# Designing a minibinder for ribosomal protein uS4

How can a small helical protein grip a surface where aromatic and aliphatic side chains lie among charged ones? It must cover the greasy groups without stranding polar groups away from water. That is the problem posed by this site, mostly strands and loops, on small ribosomal subunit protein uS4 of Mycobacterium tuberculosis.

Target sequence: MARYTGPVTRKSRRLRTDLVGGDQAFEKRPYPPGQHGRARIKESEYLLQLQEKQKARFTYGVMEKQFRRYYEEAVRQPGKTGEELLKILESRLDNVIYRAGLARTRRMARQLVSHGHFNVNGVHVNVPSYRVSQYDIVDVRDKSLNTVPFQIARETAGERPIPSWLQVVGERQRVLIHQLPERAQIDVPLTEQLIVEYYSK

Starting binder, 71 residues: QEERIDAIIDSKLKQLGGLKLTPKERETAREHFFELLKLFKANPGISPAEQNKLFHKAIARAIIEQSLAEQ

Modelled complex:
């Protein structure tokens, strides 16, 4: 019922030109020196910041409302906000399952968590956003070990390095959290400072 | 004294799904459990639930420390 019925052309043009595209014409067209150059540079900076925030959300499979809450939590931590934000994202159970090589994608890892295949410290946990702590023990439940997803995980062991902040024990049965990661231990193609700049406006 | 500590370790291993320790890991876990028992005696306000979490973490820590020492 709340459909906007005003001039569609103006909205469509703005969305197509600035936000939909990462249009190469936007990024590659030369501007003459002067005021046009500055306006295009500001628009480029905003687009880069927005794109980086979206990229992070889609990488970790996190919706905007929750992602903003993680940003706000990271601001409250001592240290660099961008690094704290990544630490929070990395501490999600679905991400830990992915990093441990128990799933080939974070989306698959989220699915496996939601379907109830894991215990944390002996307790059943099926919430992908569950946040692990240092020295947590994440187990694949015994009844799940011989199902197809975990057979595949064992057969593909070694295709990706396991981060140094995790240890996998047994044949992909247990994941031990050594610590929550420092930035240098987080291998993700993100420039987190751009995300911080996006939200700081 | 060690027998009492080992009984507590075995109880926590069962809670963690029947995790098994090597002899070196168990020795390290005994050291950590001994220190936790001293801490709990000095701090009687630590709840039983919090004490149990600390015991579980001590087991994970013992496994990690022995794995790193062997590299």
């Amino acid at each position: 019922m709340a459909r906007y019925t005003g001039p569609v052309t103006r909205k469509s043009r703005r969305l197509r030109t600035d936000l939909v595209g990462g249009d190469q014409a936007f990024e590659k067209r030369p501007y003459p020196p002067g005021q046009h150059g500055r306006a295009r540079i500001k628009e480029s900076e905003y687009l880069l910041q927005l794109q980086e925030k979206q990229k992070a959300r889609f990488t970790y499979g996190v919706m905007e409302k929750q992602f903003r809450r993680y940003y706000e939590e990271a601001v409250r931590q001592p240290g660099k906000t961008g690094e704290e934000l990544l630490k929070i994202l990395e501490s999600r159970l679905d991400n830990v399952i992915y990093r441990a090589g128990l799933a080939r994608t974070r989306r698959m890892a989220r699915q496996l968590v939601s379907h109830g295949h894991f215990n944390v410290n002996g307790v059943h946990v099926n919430v992908p956003s569950y946040r692990v702590s240092q020295y947590d023990i994440v187990d694949v439940r015994d009844k799940s070990l011989n199902t197809v997803p975990f057979q595949i995980a064992r057969e593909t062991a070694g295709e990706r390095p396991i981060p140094s902040w995790l240890q996998v024990v047994g044949e992909r049965q247990r994941v031990l959290i050594h610590q929550l990661p420092e930035r240098a231990q987080i291998d993700v193609p993100l420039t987190e400072q751009l995300i911080v700049e996006y939200y700081s406006k | 004294q060690e027998e009492r500590i080992d009984a507590i370790i075995d109880s926590k291993l069962k809670q963690l799904g029947g995790l098994k320790l090597t002899p070196k890991e168990r020795e390290t876990a005994r050291e950590h459990f001994f220190e936790l028992l001293k801490l709990f005696k000095a701090n009687p306000g630590i709840s039983p639930a919090e004490q149990n979490k600390l015991f579980h973490k001590a087991i994970a820590r013992a496994i990690i420390e022995q794995s790193l020492a062997e590299q």

Each mutant is made from the best design so far, the incumbent, and compared with it. All structures and outcomes reflect a computational view of the interface, not laboratory measurements.

## Alanine 69 to glutamate

How would binding shift if the binder took on this change?

Prediction: It would probably weaken.

Neither side chain makes steady target contact from the end of helix 3, so contacts do not explain the likely loss. Ala69 stays.

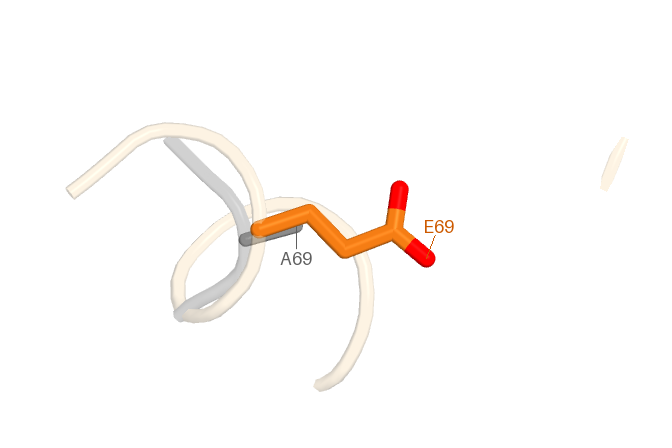
Alanine 69 to glutamate, old side chain gray and new orange; target residues, blue in close-ups, are too distant to appear here. The close-ups each come from a single predicted structure, whose polar contacts are dashed; a bond that most other predictions lack is treated as absent in the text.

## Threonine 28 to arginine

Is this mutant a stronger binder than the incumbent?

Prediction: Yes, far stronger.

This helix 2 position has no steady target contact before or after. Arginine might stabilise the helix or improve long-range electrostatics, but that is inference. Arg28 is carried forward.

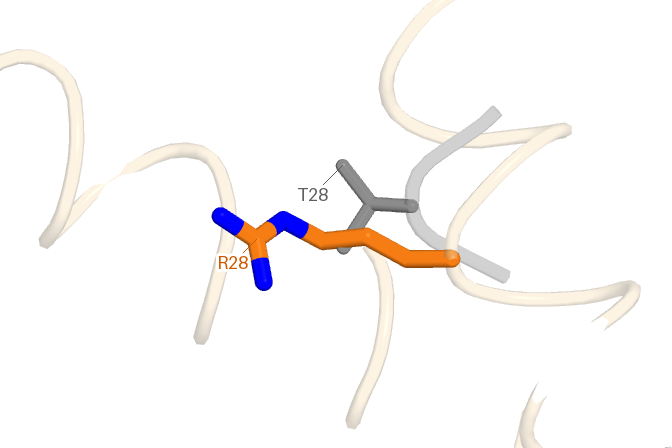
Threonine 28 to arginine, with no target residue near enough to draw.

## Leucine 19 to methionine

True or false: this mutant would outperform the incumbent.

Prediction: False, it would underperform.

In a binder loop, Leu19 rests against target Arg174, and methionine also reaches Ile137. Despite added packing elsewhere, binder His56 leaves target Asn121, and two hydrogen bonds disappear: binder Leu16's backbone to target Arg174, and binder Lys57 to target Ser133. These losses may outweigh the gains. Leu19 stays.

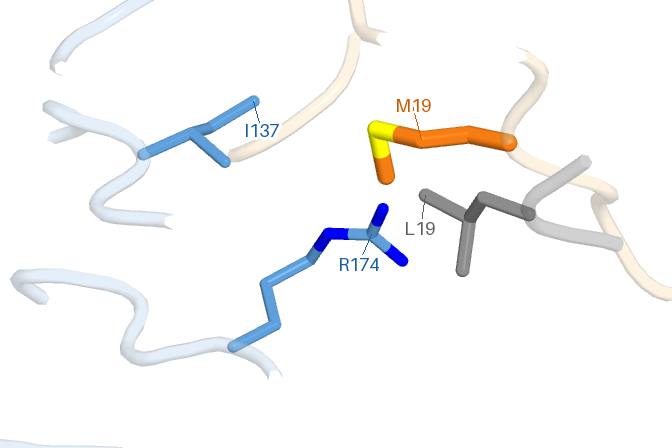
Leucine 19 to methionine, with target Ile137 and Arg174.

## Glutamate 31 to alanine and serine 67 to phenylalanine

Does this pair raise, lower or preserve binding?

Prediction: It lowers it sharply.

Position 31, in helix 2, has no steady contact either way. In helix 3, Ser67 grazes target Gln167, whereas phenylalanine lies against His178. Binder Leu19 also loses target Arg174. Neither change can be blamed individually, and both are dropped.

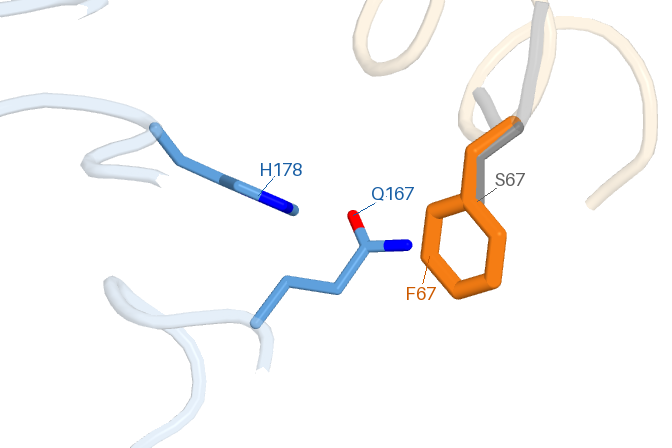
Serine 67 to phenylalanine, with target Gln167 and His178.

## Glycine 17 to tryptophan

Which better describes this mutant: a stronger binder than the incumbent, or a weaker one?

Prediction: A much weaker one.

The loop glycine only brushes target Arg172 and Arg174. Tryptophan meets target Asn119, Asp139 and Arg172 and hydrogen-bonds to Asp142. However, binder Lys57 loses its hydrogen bonds to target Ser133 and Gln134, suggesting that accommodating the ring disturbs the interface elsewhere. The incumbent stands.

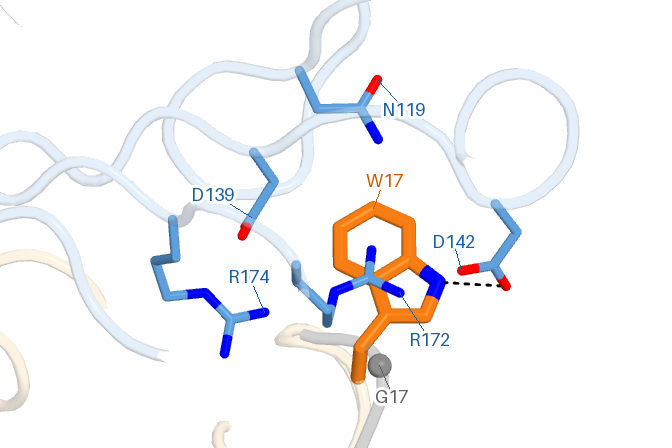
Glycine 17 to tryptophan, with target Asn119, Asp139, Asp142, Arg172 and Arg174.

## Proline 48 to glutamate and histidine 56 to methionine

How would you characterise this pair's effect on binding?

Prediction: Favourable; binding improves.

Both sit in helix 3, where position 48 makes no steady contact before or after. His56 lies against target Asn121 and Gly122, methionine against Asn121 alone. A flexible, nonpolar chain may fit this target loop better, though this mutant cannot apportion credit. Both changes are kept.

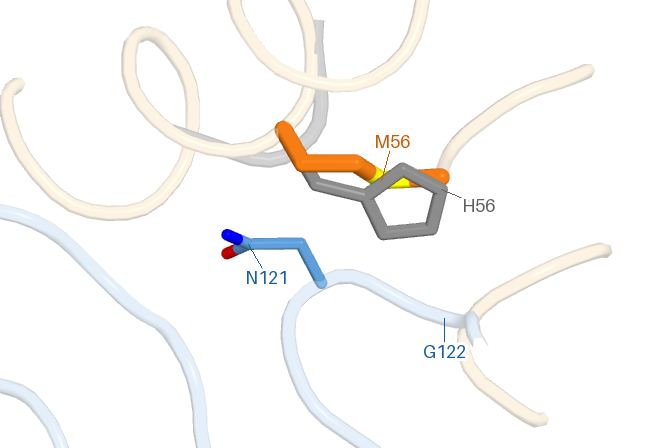
Histidine 56 to methionine, with target Asn121 and Gly122.

## Methionine 56 to histidine and isoleucine 63 to valine

How would binding shift with these two changes?

Prediction: It would weaken greatly.

Histidine keeps contact with target Asn121 and adds a hydrogen bond to its backbone. Further along helix 3, valine, one carbon smaller than isoleucine, still touches target Leu176. The contacts offer no clear explanation, and neither change is kept.

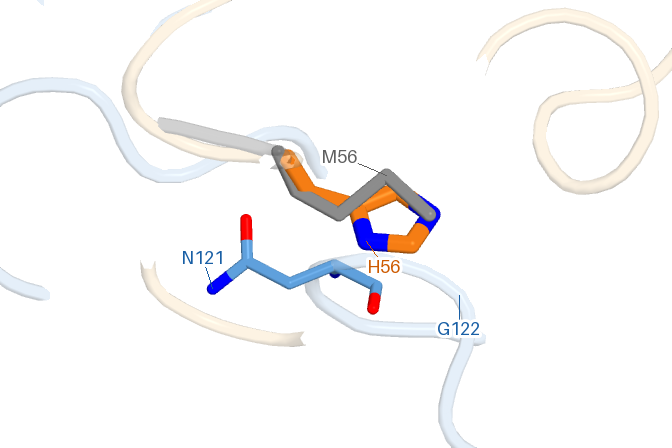
Methionine 56 to histidine, with target Asn121 and Gly122.

## Alanine 60 to glycine

Does this mutant bind more strongly than the incumbent?

Prediction: No, about equally.

Ala60, in helix 3, nestles against target Tyr135 and Ile137, which glycine hardly reaches. New packing may compensate: binder Leu16 meets target Asn121, and binder Ile59 meets target Ile137. Ala60 stays.

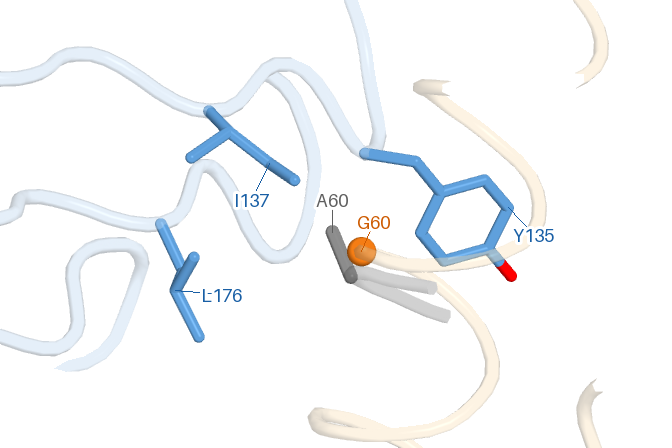
Alanine 60 to glycine, with target Tyr135, Ile137 and Leu176.

## Methionine 56 to histidine

True or false: this change alone would improve on the incumbent.

Prediction: False, it would fall far short.

Both side chains touch target Asn121, so contacts do not explain the gap; histidine's polar ring may cost more to shield from water. This isolates methionine's value and shows that the earlier loss need not have come from Val63. Met56 stays.

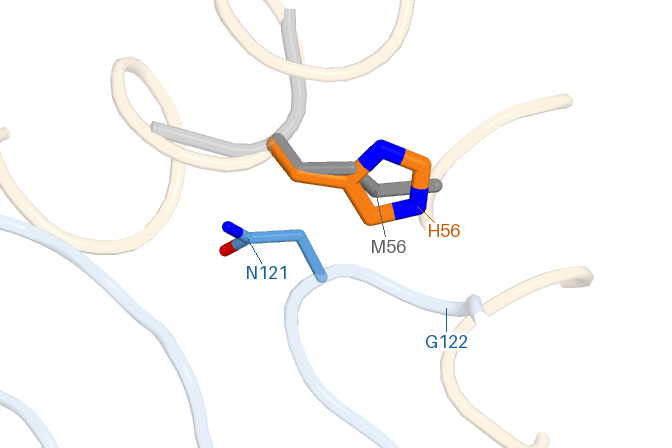
Methionine 56 to histidine alone, with target Asn121 and Gly122.

## Leucine 68 to glutamate

Does this change raise, lower or preserve binding?

Prediction: It roughly preserves it.

Near the end of helix 3, either side chain only skims target His178, which may be why greasy and charged groups serve alike. Leu68 stays.

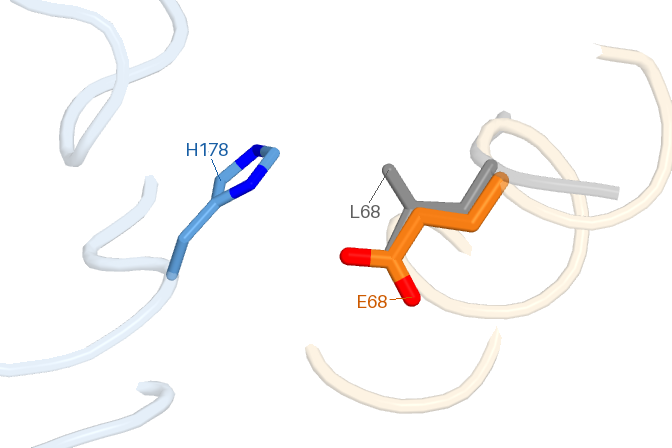
Leucine 68 to glutamate, with target His178.

## Glutamine 15 to tyrosine and alanine 60 to isoleucine

Is this mutant better described as stronger or weaker than the incumbent?

Prediction: Far weaker.

Gln15, in helix 1, grazes target Gly122, while Ala60 sits against target Tyr135 and Ile137. The mutant cannot be placed reliably, so its contacts are unknown. Branched isoleucine may crowd the target strand, but tyrosine could also contribute. Both are dropped.

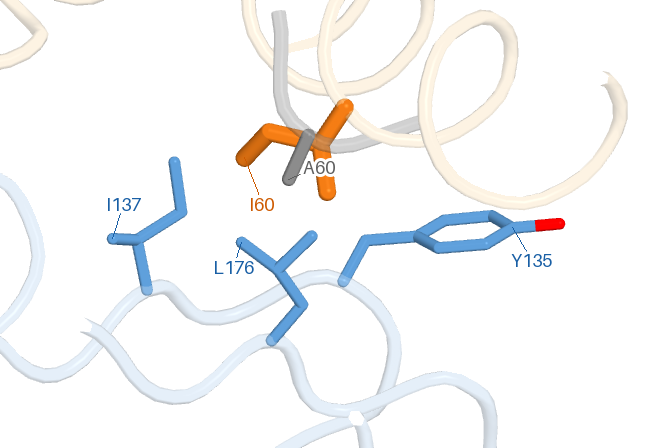
Alanine 60 to isoleucine, with target Tyr135, Ile137 and Leu176.

## Alanine 60 to serine and isoleucine 64 to asparagine

What effect does this pair have on binding?

Prediction: Unfavourable; binding suffers.

Serine retains alanine's packing and hydrogen-bonds to target Tyr135's backbone. One helical turn along, Ile64 spans target Tyr135, Leu176 and His178; asparagine hydrogen-bonds to His178 but loses Leu176. The new bonds apparently cannot repay making this nonpolar patch polar. The incumbent stands.

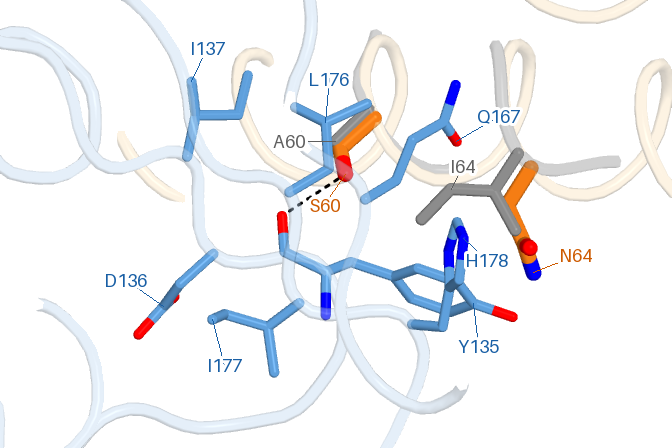
Alanine 60 to serine and isoleucine 64 to asparagine, with target residues including Tyr135, Ile137, Leu176 and His178.

## Glutamine 15 to lysine and arginine 61 to valine

How would binding shift if the binder took on both?

Prediction: It would weaken sharply.

Position 15 still grazes target Gly122, and position 61, in helix 3, still contacts target Tyr135. Binder Gly17 gains backbone hydrogen bonds, but binder Lys57 loses its bonds to target Ser133 and Gln134 and its salt bridge with Asp136. That disruption may explain the loss, whichever change causes it. Neither is kept.

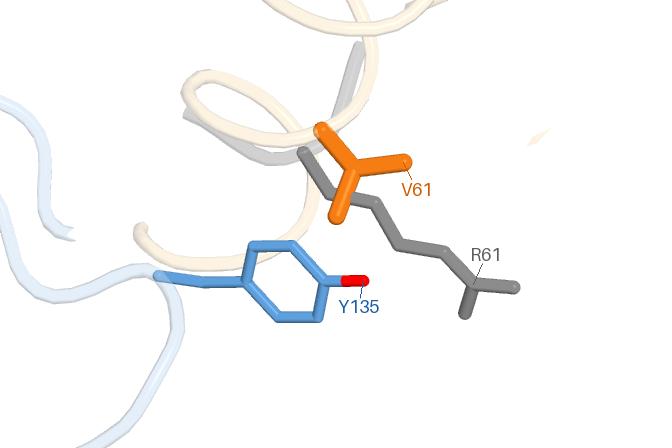
Arginine 61 to valine, with target Tyr135.

## Glycine 17 to proline

Is this mutant a stronger binder than the incumbent?

Prediction: Yes, slightly.

Glycine brushes target Arg172, whereas proline's backbone accepts a hydrogen bond from target Arg174. Binder Leu16 gives up its bond to that arginine, and binder Leu19 its packing. Proline may help by stiffening the loop, and it is kept.

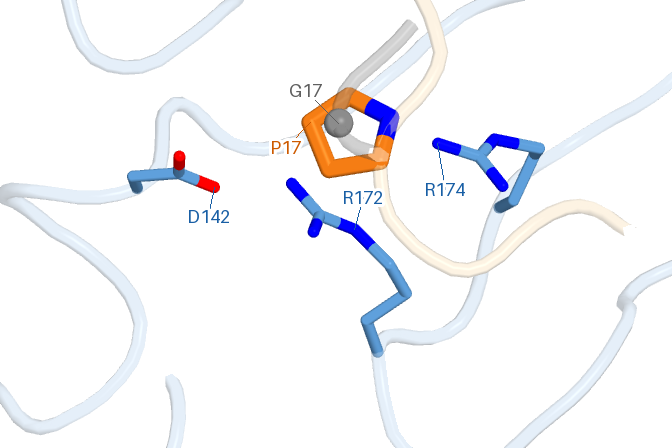
Glycine 17 to proline, with target Asp142, Arg172 and Arg174.

## What this target wants

The best design overall: QEERIDAIIDSKLKQLPGLKLTPKERERAREHFFELLKLFKANPGISEAEQNKLFMKAIARAIIEQSLAEQ

It carries Pro17, Arg28, Glu48 and Met56, has a confidently modelled interface, and is predicted to bind far better than the start.

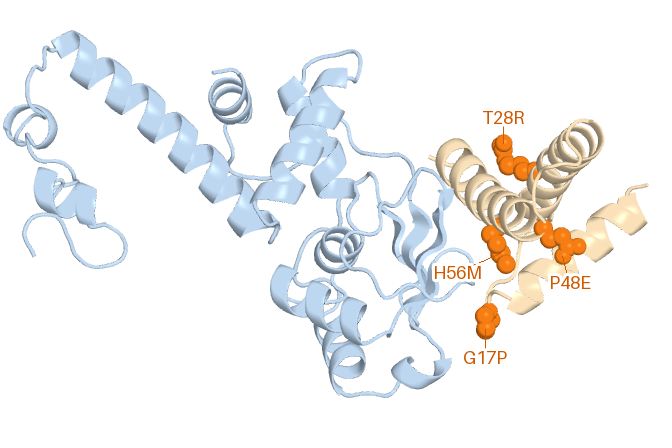
The final complex, target pale blue and binder pale orange, with side chains that differ from the start as orange spheres.

The predictions favour an interface carried by helix 3. Binder Ala60, Ile63 and Ile64 form a nonpolar face against target Tyr135, Ile137 and Leu176, with binder Arg61 also leaning on the tyrosine. Position 60 appears to suit a small residue and position 64 a hydrophobic one, although the evidence comes largely from paired changes. Binder Lys57, never itself varied, supplies polar links to target Ser133, Gln134 and Asp136; mutants that lose any of them fare worse.

The predictions also favour methionine over histidine at binder position 56, arginine over threonine at 28 despite no steady contact, and, slightly, proline at 17. They discourage tryptophan at 17, methionine at 19, and trading established packing or polar links for new contacts.